Side-chain replacements in a minibinder against a DUF488 family protein

The target is a DUF488 family protein from Eubacteriales.

Target sequence: MKNKISGKVYTASVSRIKELAEFCAEIWLITRAGKDIAGTIRVRGLSPGPALYQDYLEKWKDADPERWWPQYQARFKEELKQPEKRAALHRLWLLLREGKNVALVCFCPDYRYCHRTIVGDLLREKGVAVEEMSPLADRKERKSGEFFIQEAFNFGL

Starting binder, 66 residues: QSLRERLIKDFLEEFEKFLDSRPLSEEKRKKLRAFRDEWIKEAEGAPEEELHMAFMQAMALAAAQA

Structure prediction before any mutation:
């Protein structure tokens, strides 16, 4: 029988952890640093690498995100091909195959310019149900005239 | 101005914007500023990546408390 993915992924801010704990089997904190948070598992493999994050801090965080997001997104997608990151995605995939819900949480205030959304979009391309918990996502905005390239990612799944 | 000094300045400014964006009592504002100052003190000496992550975490937790 073909593998069906019945588990769901939720992407959210850490502010939603108490709510997520009610229906997620695991809550993955996808940051490299910051204080540990009870009830979460830190998964650095799904966070930006140090070089990308340093460039963000030095060059991009105070600029208009529309100017740097495409480069950030492209670089993070290339990072996801690294063995550590592929291993983290594989572990996530196995949980989802078992029908378990998993939350991916980080500190970013705007999900549109956050690595959690890049991971979420890749999972959607593989047929995983993904829901962003930001209130901004409830507005159902569509960006007119923009095209996000949704290339298939080979996760070895 | 060093990157560290800029990160601290940005955090203080964003935190004040956050406080001004909510209908908070003076008591709640005082409590949240104490929370902010504790996070700055605890992050003293941290590498820049860790400093910025701590500040982003503090903002998210402050928002959850308000």
């Amino acid at each position: 029988m073909k593998n069906k993915i019945s588990g769901k992924v939720y992407t959210a801010s850490v502010s939603r952890i108490k709510e997520l704990a009610e229906f997620c089997a695991e809550i993955w904190l996808i940051t490299r640093a910051g204080k540990d948070i009870a009830g979460t598992i830190r998964v650095r493999g799904l966070s930006p690498g140090p070089a990308l994050y340093q460039d963000y801090l030095e060059k991009w965080k105070d600029a208009d995100p529309e100017r740097w997001w495409p480069q950030y997104q492209a670089r993070f997608k290339e990072e996801l091909k690294q063995p550590e990151k592929r291993a983290a995605l594989h572990r996530l995939w196995l949980l989802l195959r078992e029908g378990k819900n998993v939350a991916l949480v980080c500190f970013c205030p705007d999900y549109r310019y956050c690595h959690r959304t890049i991971v979420g979009d890749l999972l959607r391309e593989k047929g995983v149900a993904v829901e962003e918990m930001s209130p901004l996502a409830d507005r159902k905005e569509r960006k007119s005239g923009e095209f996000f390239i949704q290339e298939a990612f080979n996760f070895g799944l | 101005q060093s990157l560290r000094e800029r990160l601290i300045k940005d955090f203080l400014e964003e935190f004040e914007k956050f406080l001004d964006s909510r209908p908070l009592s003076e008591e709640k504002r005082k409590k949240l500023r104490a929370f902010r100052d504790e996070w700055i003190k605890e992050a003293e000496g941290a590498p820049e990546e860790e400093l910025h992550m701590a500040f982003m975490q503090a903002m998210a937790l402050a928002a959850a408390q308000a």

Every structure and effect on binding described here comes from computer prediction, not from measurement.

The first variant carries A60V. In the binder's third helix, A60 only grazes the target's S13, V14 and S15. The predictions indicate that A60V probably improves binding. Valine lies lightly against target V14 and F107, and binder E49 gains packing on target R32. A larger nonpolar side chain plausibly suits these hydrophobic neighbors better. This variant becomes the parent sequence, the one on which further replacements are made.

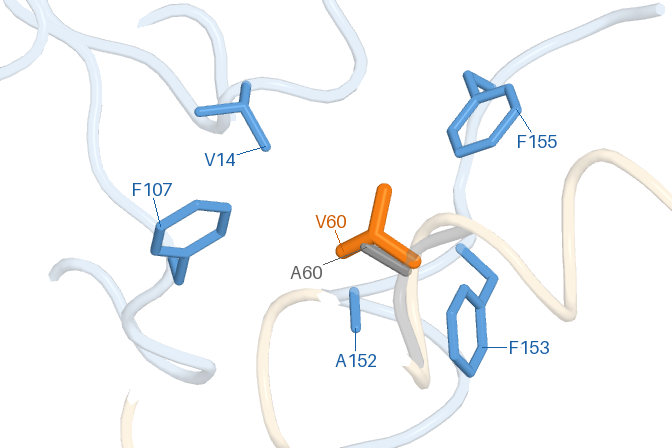
A60V near target V14 and F107, with the old binder laid onto the new pose, the old side chain gray, the new one orange and target residues blue. The close-ups each come from a single predicted structure, whose polar contacts are dashed; only those that persist from model to model count as bonds in the text.

Q57S/M59F also alters the third helix. Binder Q57 hydrogen-bonds to the backbone of target K35 and rests against K35 and F107, while binder M59 contacts target F153. What the pair does, in the model, is sharply reduce binding. No reliable pose emerges. Serine may be too short to reach the backbone, or the rigid ring may fit poorly where methionine could bend. The parent sequence is kept.

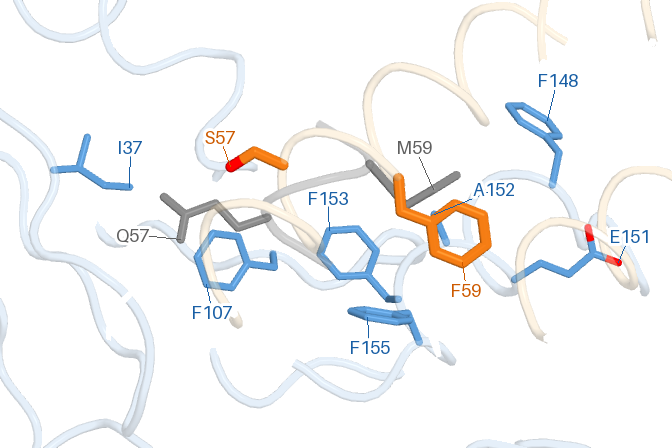
Q57S/M59F with target I37, F107 and F153.

E49F/M59Y replaces the same methionine along with binder E49, which forms a salt bridge with target R32 and lies against R32 and Y53. The pair seems to diminish predicted affinity, and is dropped. The model cannot place this variant with confidence. Phenylalanine gives up the charge that complements R32, and position 59 again receives a ring, so either could be responsible.

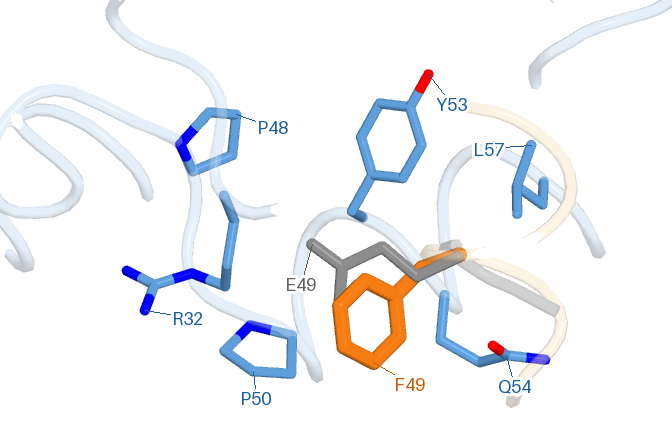
E49F with target R32, P50 and Y53.

In W39Y/M53Q, the outgoing residues are the second helix's W39, which leans on target K35, and the third helix's M53, which sits among target T31, A33, Y53 and F107. This variant outperforms the parent sequence in predicted binding and takes its place. Tyrosine keeps the K35 contact. Glutamine retains most of methionine's packing and adds hydrogen bonds to the backbone of target R32 and A33. The pose shifts, with the first helix trading contacts at target L57 and K61 for N154, F155 and G156. Satisfying a loop's polar backbone is an appealing explanation, but neither replacement can claim the gain alone.

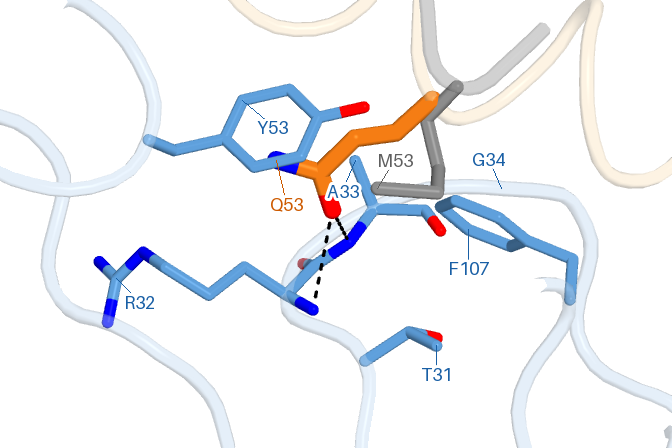
M53Q with target R32, A33, Y53 and F107.

E38L replaces a second-helix glutamate that only brushes target K35. The resulting binder is predicted to bind much more weakly than the parent sequence, and is discarded. It has no dependable pose. So faint a contact hardly explains the loss, although a negative charge near the lysine may matter even without close packing.

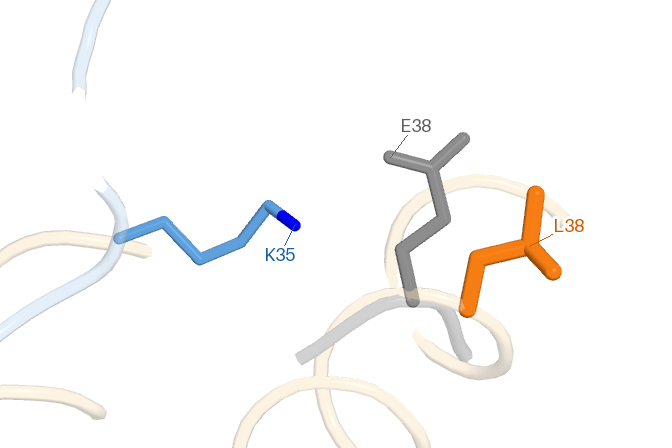
E38L near target K35, with the variant laid onto the earlier design's pose.

D10K/Y39T involves binder D10, which touches target F155 and hydrogen-bonds to the G156 backbone, and binder Y39, which lies on target K35. Set against the parent sequence, this variant is a weaker binder in the model and is not retained. Lysine keeps the F155 contact but not the hydrogen bond, and threonine has no lasting contact with the target. Binder F11 gains target F155, while binder E14 and V60 lose target N154 and F107, respectively. Threonine is probably too short to cover K35, though the charge reversal may also contribute.

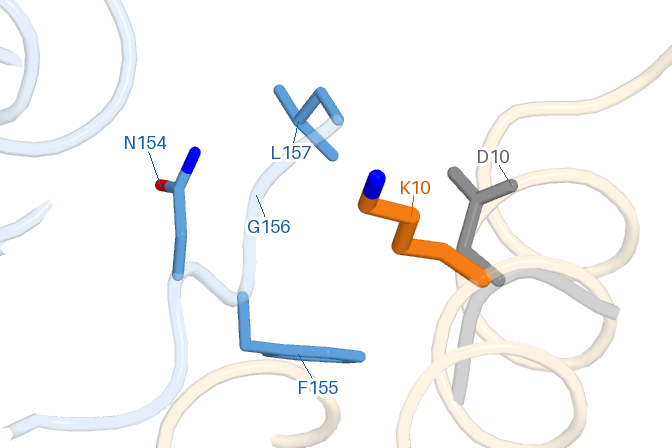
D10K with target N154, F155 and G156.

R22E/Y39L pairs a binder loop residue that has no persistent target contact with the tyrosine resting on target K35. Judging by the prediction, it probably impairs binding severely. The pose is uncertain and the parent sequence stays. Leucine may be a poor substitute for an aromatic face against lysine, but an indirect effect of R22E cannot be excluded.

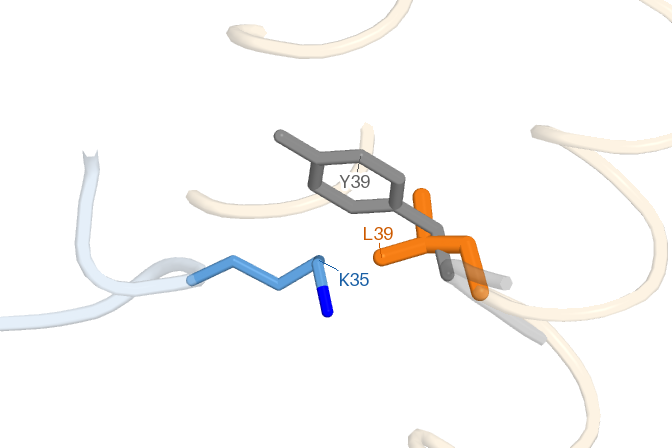
Y39L near target K35, with the variant laid onto the earlier design's pose.

Q53F replaces the binder glutamine that hydrogen-bonds to the backbone of target R32 and A33 and packs against A33, Y53 and F107. What Q53F does, basically, is reduce predicted binding. The ring touches more of the target, adding T31 and P48, but cannot form those hydrogen bonds. The pose also moves, returning the first helix to target L57 and K61. Extra packing apparently does not make up for lost polar pairing, and glutamine stays.

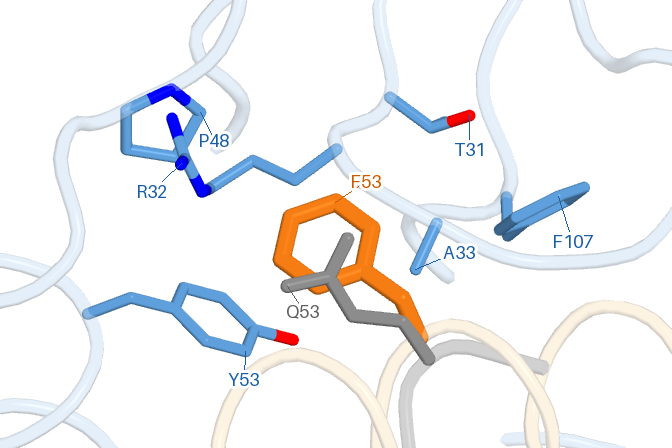
Q53F with target T31, R32, A33, P48, Y53 and F107.

A54H/A64L enlarges two third-helix alanines: A54 just reaches target G34, and A64 sits against target S15. The pair seems to diminish modelled affinity greatly, and is set aside. No convincing complex forms. One or both positions may lack room for a larger side chain.

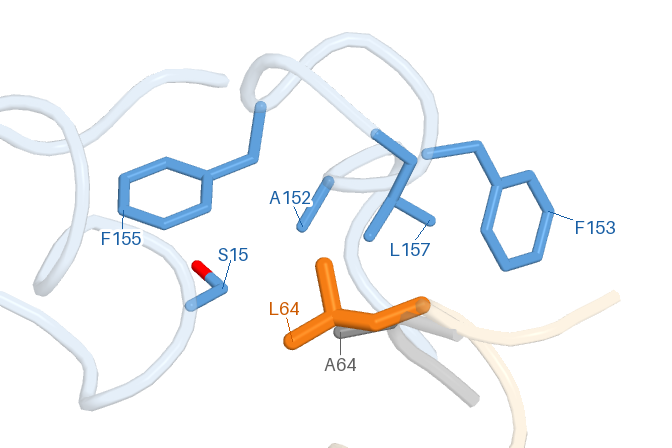
A64L with target S15, F153 and F155.

Q53E puts an acid in place of the binder amide that bonds to the target's R32 and A33 backbone. In predicted binding, it roughly matches the parent sequence. Glutamate keeps the R32 hydrogen bond and the packing on target A33, Y53 and F107, but not the bond to A33. Binder H52 loses a hydrogen bond to target F155, and binder Q57 loses contact with target I37. Similar shape and a retained backbone bond may be enough here. With no clear gain, glutamine is kept.

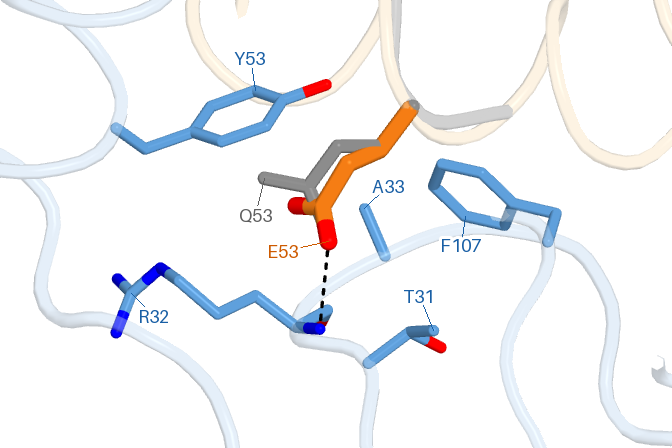
Q53E with target R32, A33, Y53 and F107.

E38V/M56E changes binder E38, at the fringe of target K35, and binder M56, which nestles against target F107, F153 and F155. This binder is expected to bind far more weakly than the parent sequence, and goes no further. Its placement is unreliable. Burying a carboxylate among three phenylalanines is likely costly, yet removing E38 was damaging by itself, so the effect of M56E is unresolved.

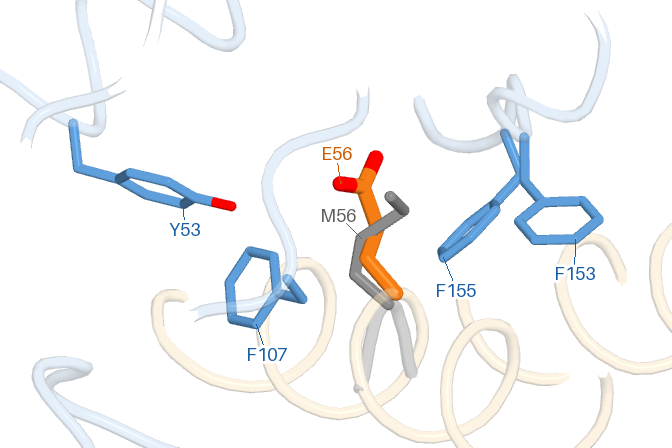
M56E with target F107, F153 and F155, with the variant laid onto the earlier design's pose.

In E50T/A63I, binder E50 starts out against target A33, and binder A63 skims target F153. Compared with the parent sequence, this variant is a much weaker predicted binder and is rejected. The model finds no firm pose. Both new residues branch close to the backbone, which can strain a helix, and threonine removes an acid near target R32, but the contacts do not identify a cause.

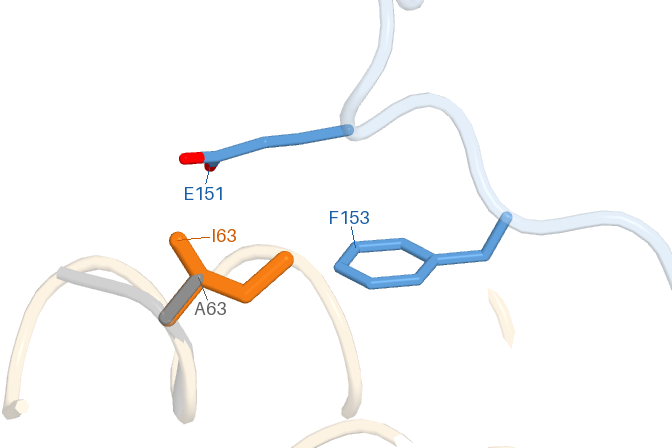
A63I near target E151 and F153, with the variant laid onto the earlier design's pose.

F18M/Q53R replaces first-helix F18, in marginal contact with target F153, and binder Q53, bonded to the target's R32 and A33 backbone. The model suggests that the pair probably impairs binding greatly. It yields no trustworthy pose and is dropped. Arginine may be too long for the site and brings positive charge close to target R32, while F18M could disturb the binder's own core.

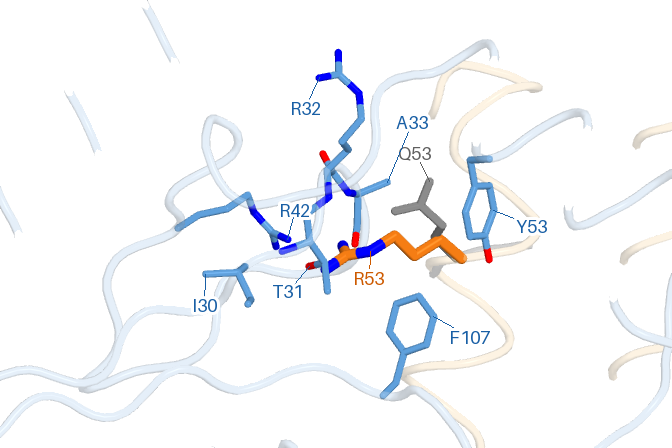
Q53R with target R32, A33, R42 and F107, with the variant laid onto the earlier design's pose.

R22S/E42K alters binder R22, which has no stable target contact, and second-helix E42, which lies along target K35 and forms a salt bridge with it. What these replacements do is cut predicted binding sharply, so the parent sequence stands. Serine also stays clear of the target, while K42 places a positive charge beside K35. The pose shifts, taking binder D10 from target F155 and G156 to K61 and D62. Turning attraction into repulsion is the likeliest cause, although E42K is not tested alone.

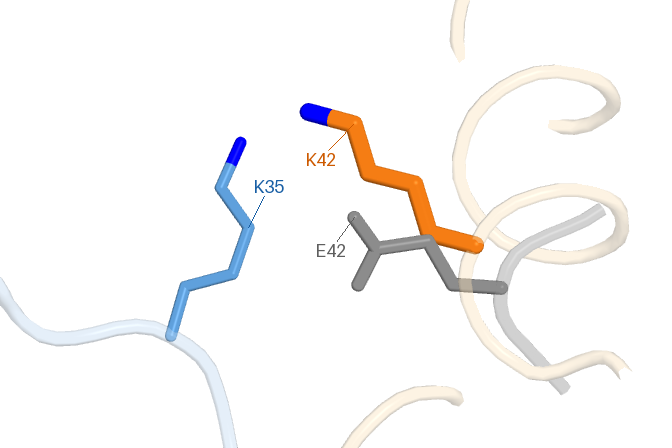
E42K beside target K35, with the old binder laid onto the new pose.

R6K/F35G changes the binder's first-helix R6 and second-helix F35, neither of which holds a consistent target contact in the parent sequence. The pair seems to enhance predicted affinity greatly, and this variant becomes the parent sequence. K6 forms a salt bridge with target D62, despite also lying near target K61, and G35 makes no lasting contact. In a shifted pose, binder E38 gains a salt bridge with target K35, and binder E48 hydrogen-bonds to target Q54 while approaching the like-charged E58. Binder D10 lets go of target F155 and G156, and binder E14 of target N154. Removing the bulky F35 may let the helices settle differently, but its share cannot be separated from that of R6K.

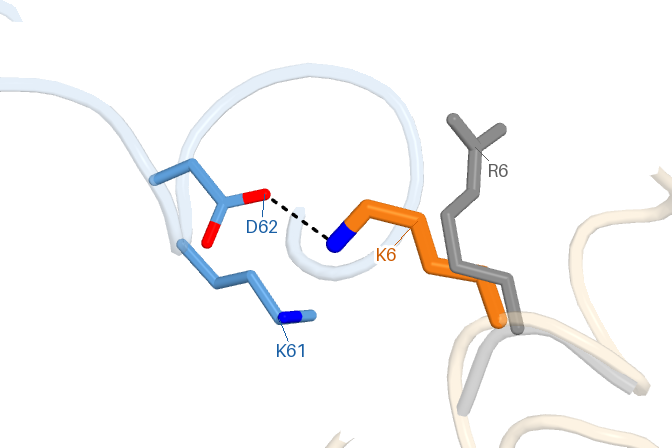
R6K with target K61 and D62, with the old binder laid onto the new pose.

E14R/Q57H replaces binder E14, now against target F155 and G156, and binder Q57, which contacts target G34 and I37 and hydrogen-bonds to the K35 backbone. The variant underperforms the parent sequence by a wide predicted margin and is not adopted. No pose is well supported. Histidine, like serine earlier, may fail to reproduce glutamine's backbone bond, though both are tested alongside another replacement.

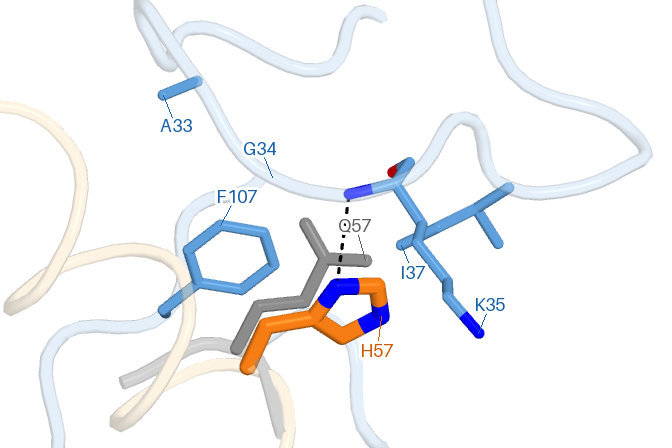
Q57H with target G34, K35, I37 and F107.

The best design carries R6K/F35G/W39Y/M53Q/A60V. It is predicted to bind far better than the starting binder, with a confidently modelled interface.

Final sequence: QSLREKLIKDFLEEFEKFLDSRPLSEEKRKKLRAGRDEYIKEAEGAPEEELHQAFMQAMVLAAAQA

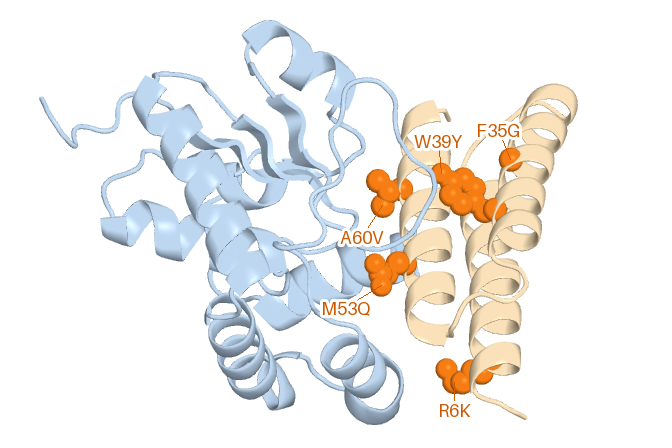
The final complex, with the target pale blue, the binder pale orange and side chains that differ from the start as orange spheres.

The predictions favor a binder whose third helix combines backbone hydrogen bonding with nonpolar packing. Binder position 53 prefers a medium-sized polar residue, glutamine or glutamate, against the target's R32 and A33, and glutamine at 57 bonds to the target's K35 backbone. Binder M56, M59 and V60 together cover target V14, F107, F155 and L157, while binder H52 bonds to target Y53.

Around this center, the predictions favor acids at binder 49 and 50 facing target R32, and acids at 38 and 42 with an aromatic ring at 39 around target K35. Lysine at 6, facing target D62, is favored together with glycine at 35.

The clearest changes to avoid are leucine at 38 and phenylalanine at 53. On the less certain evidence of paired replacements, the predictions also discourage positive charge at 42 or 53, charge at 56, rings at 59, loss of the glutamine at 57, and enlarging the alanines at 54, 63 and 64.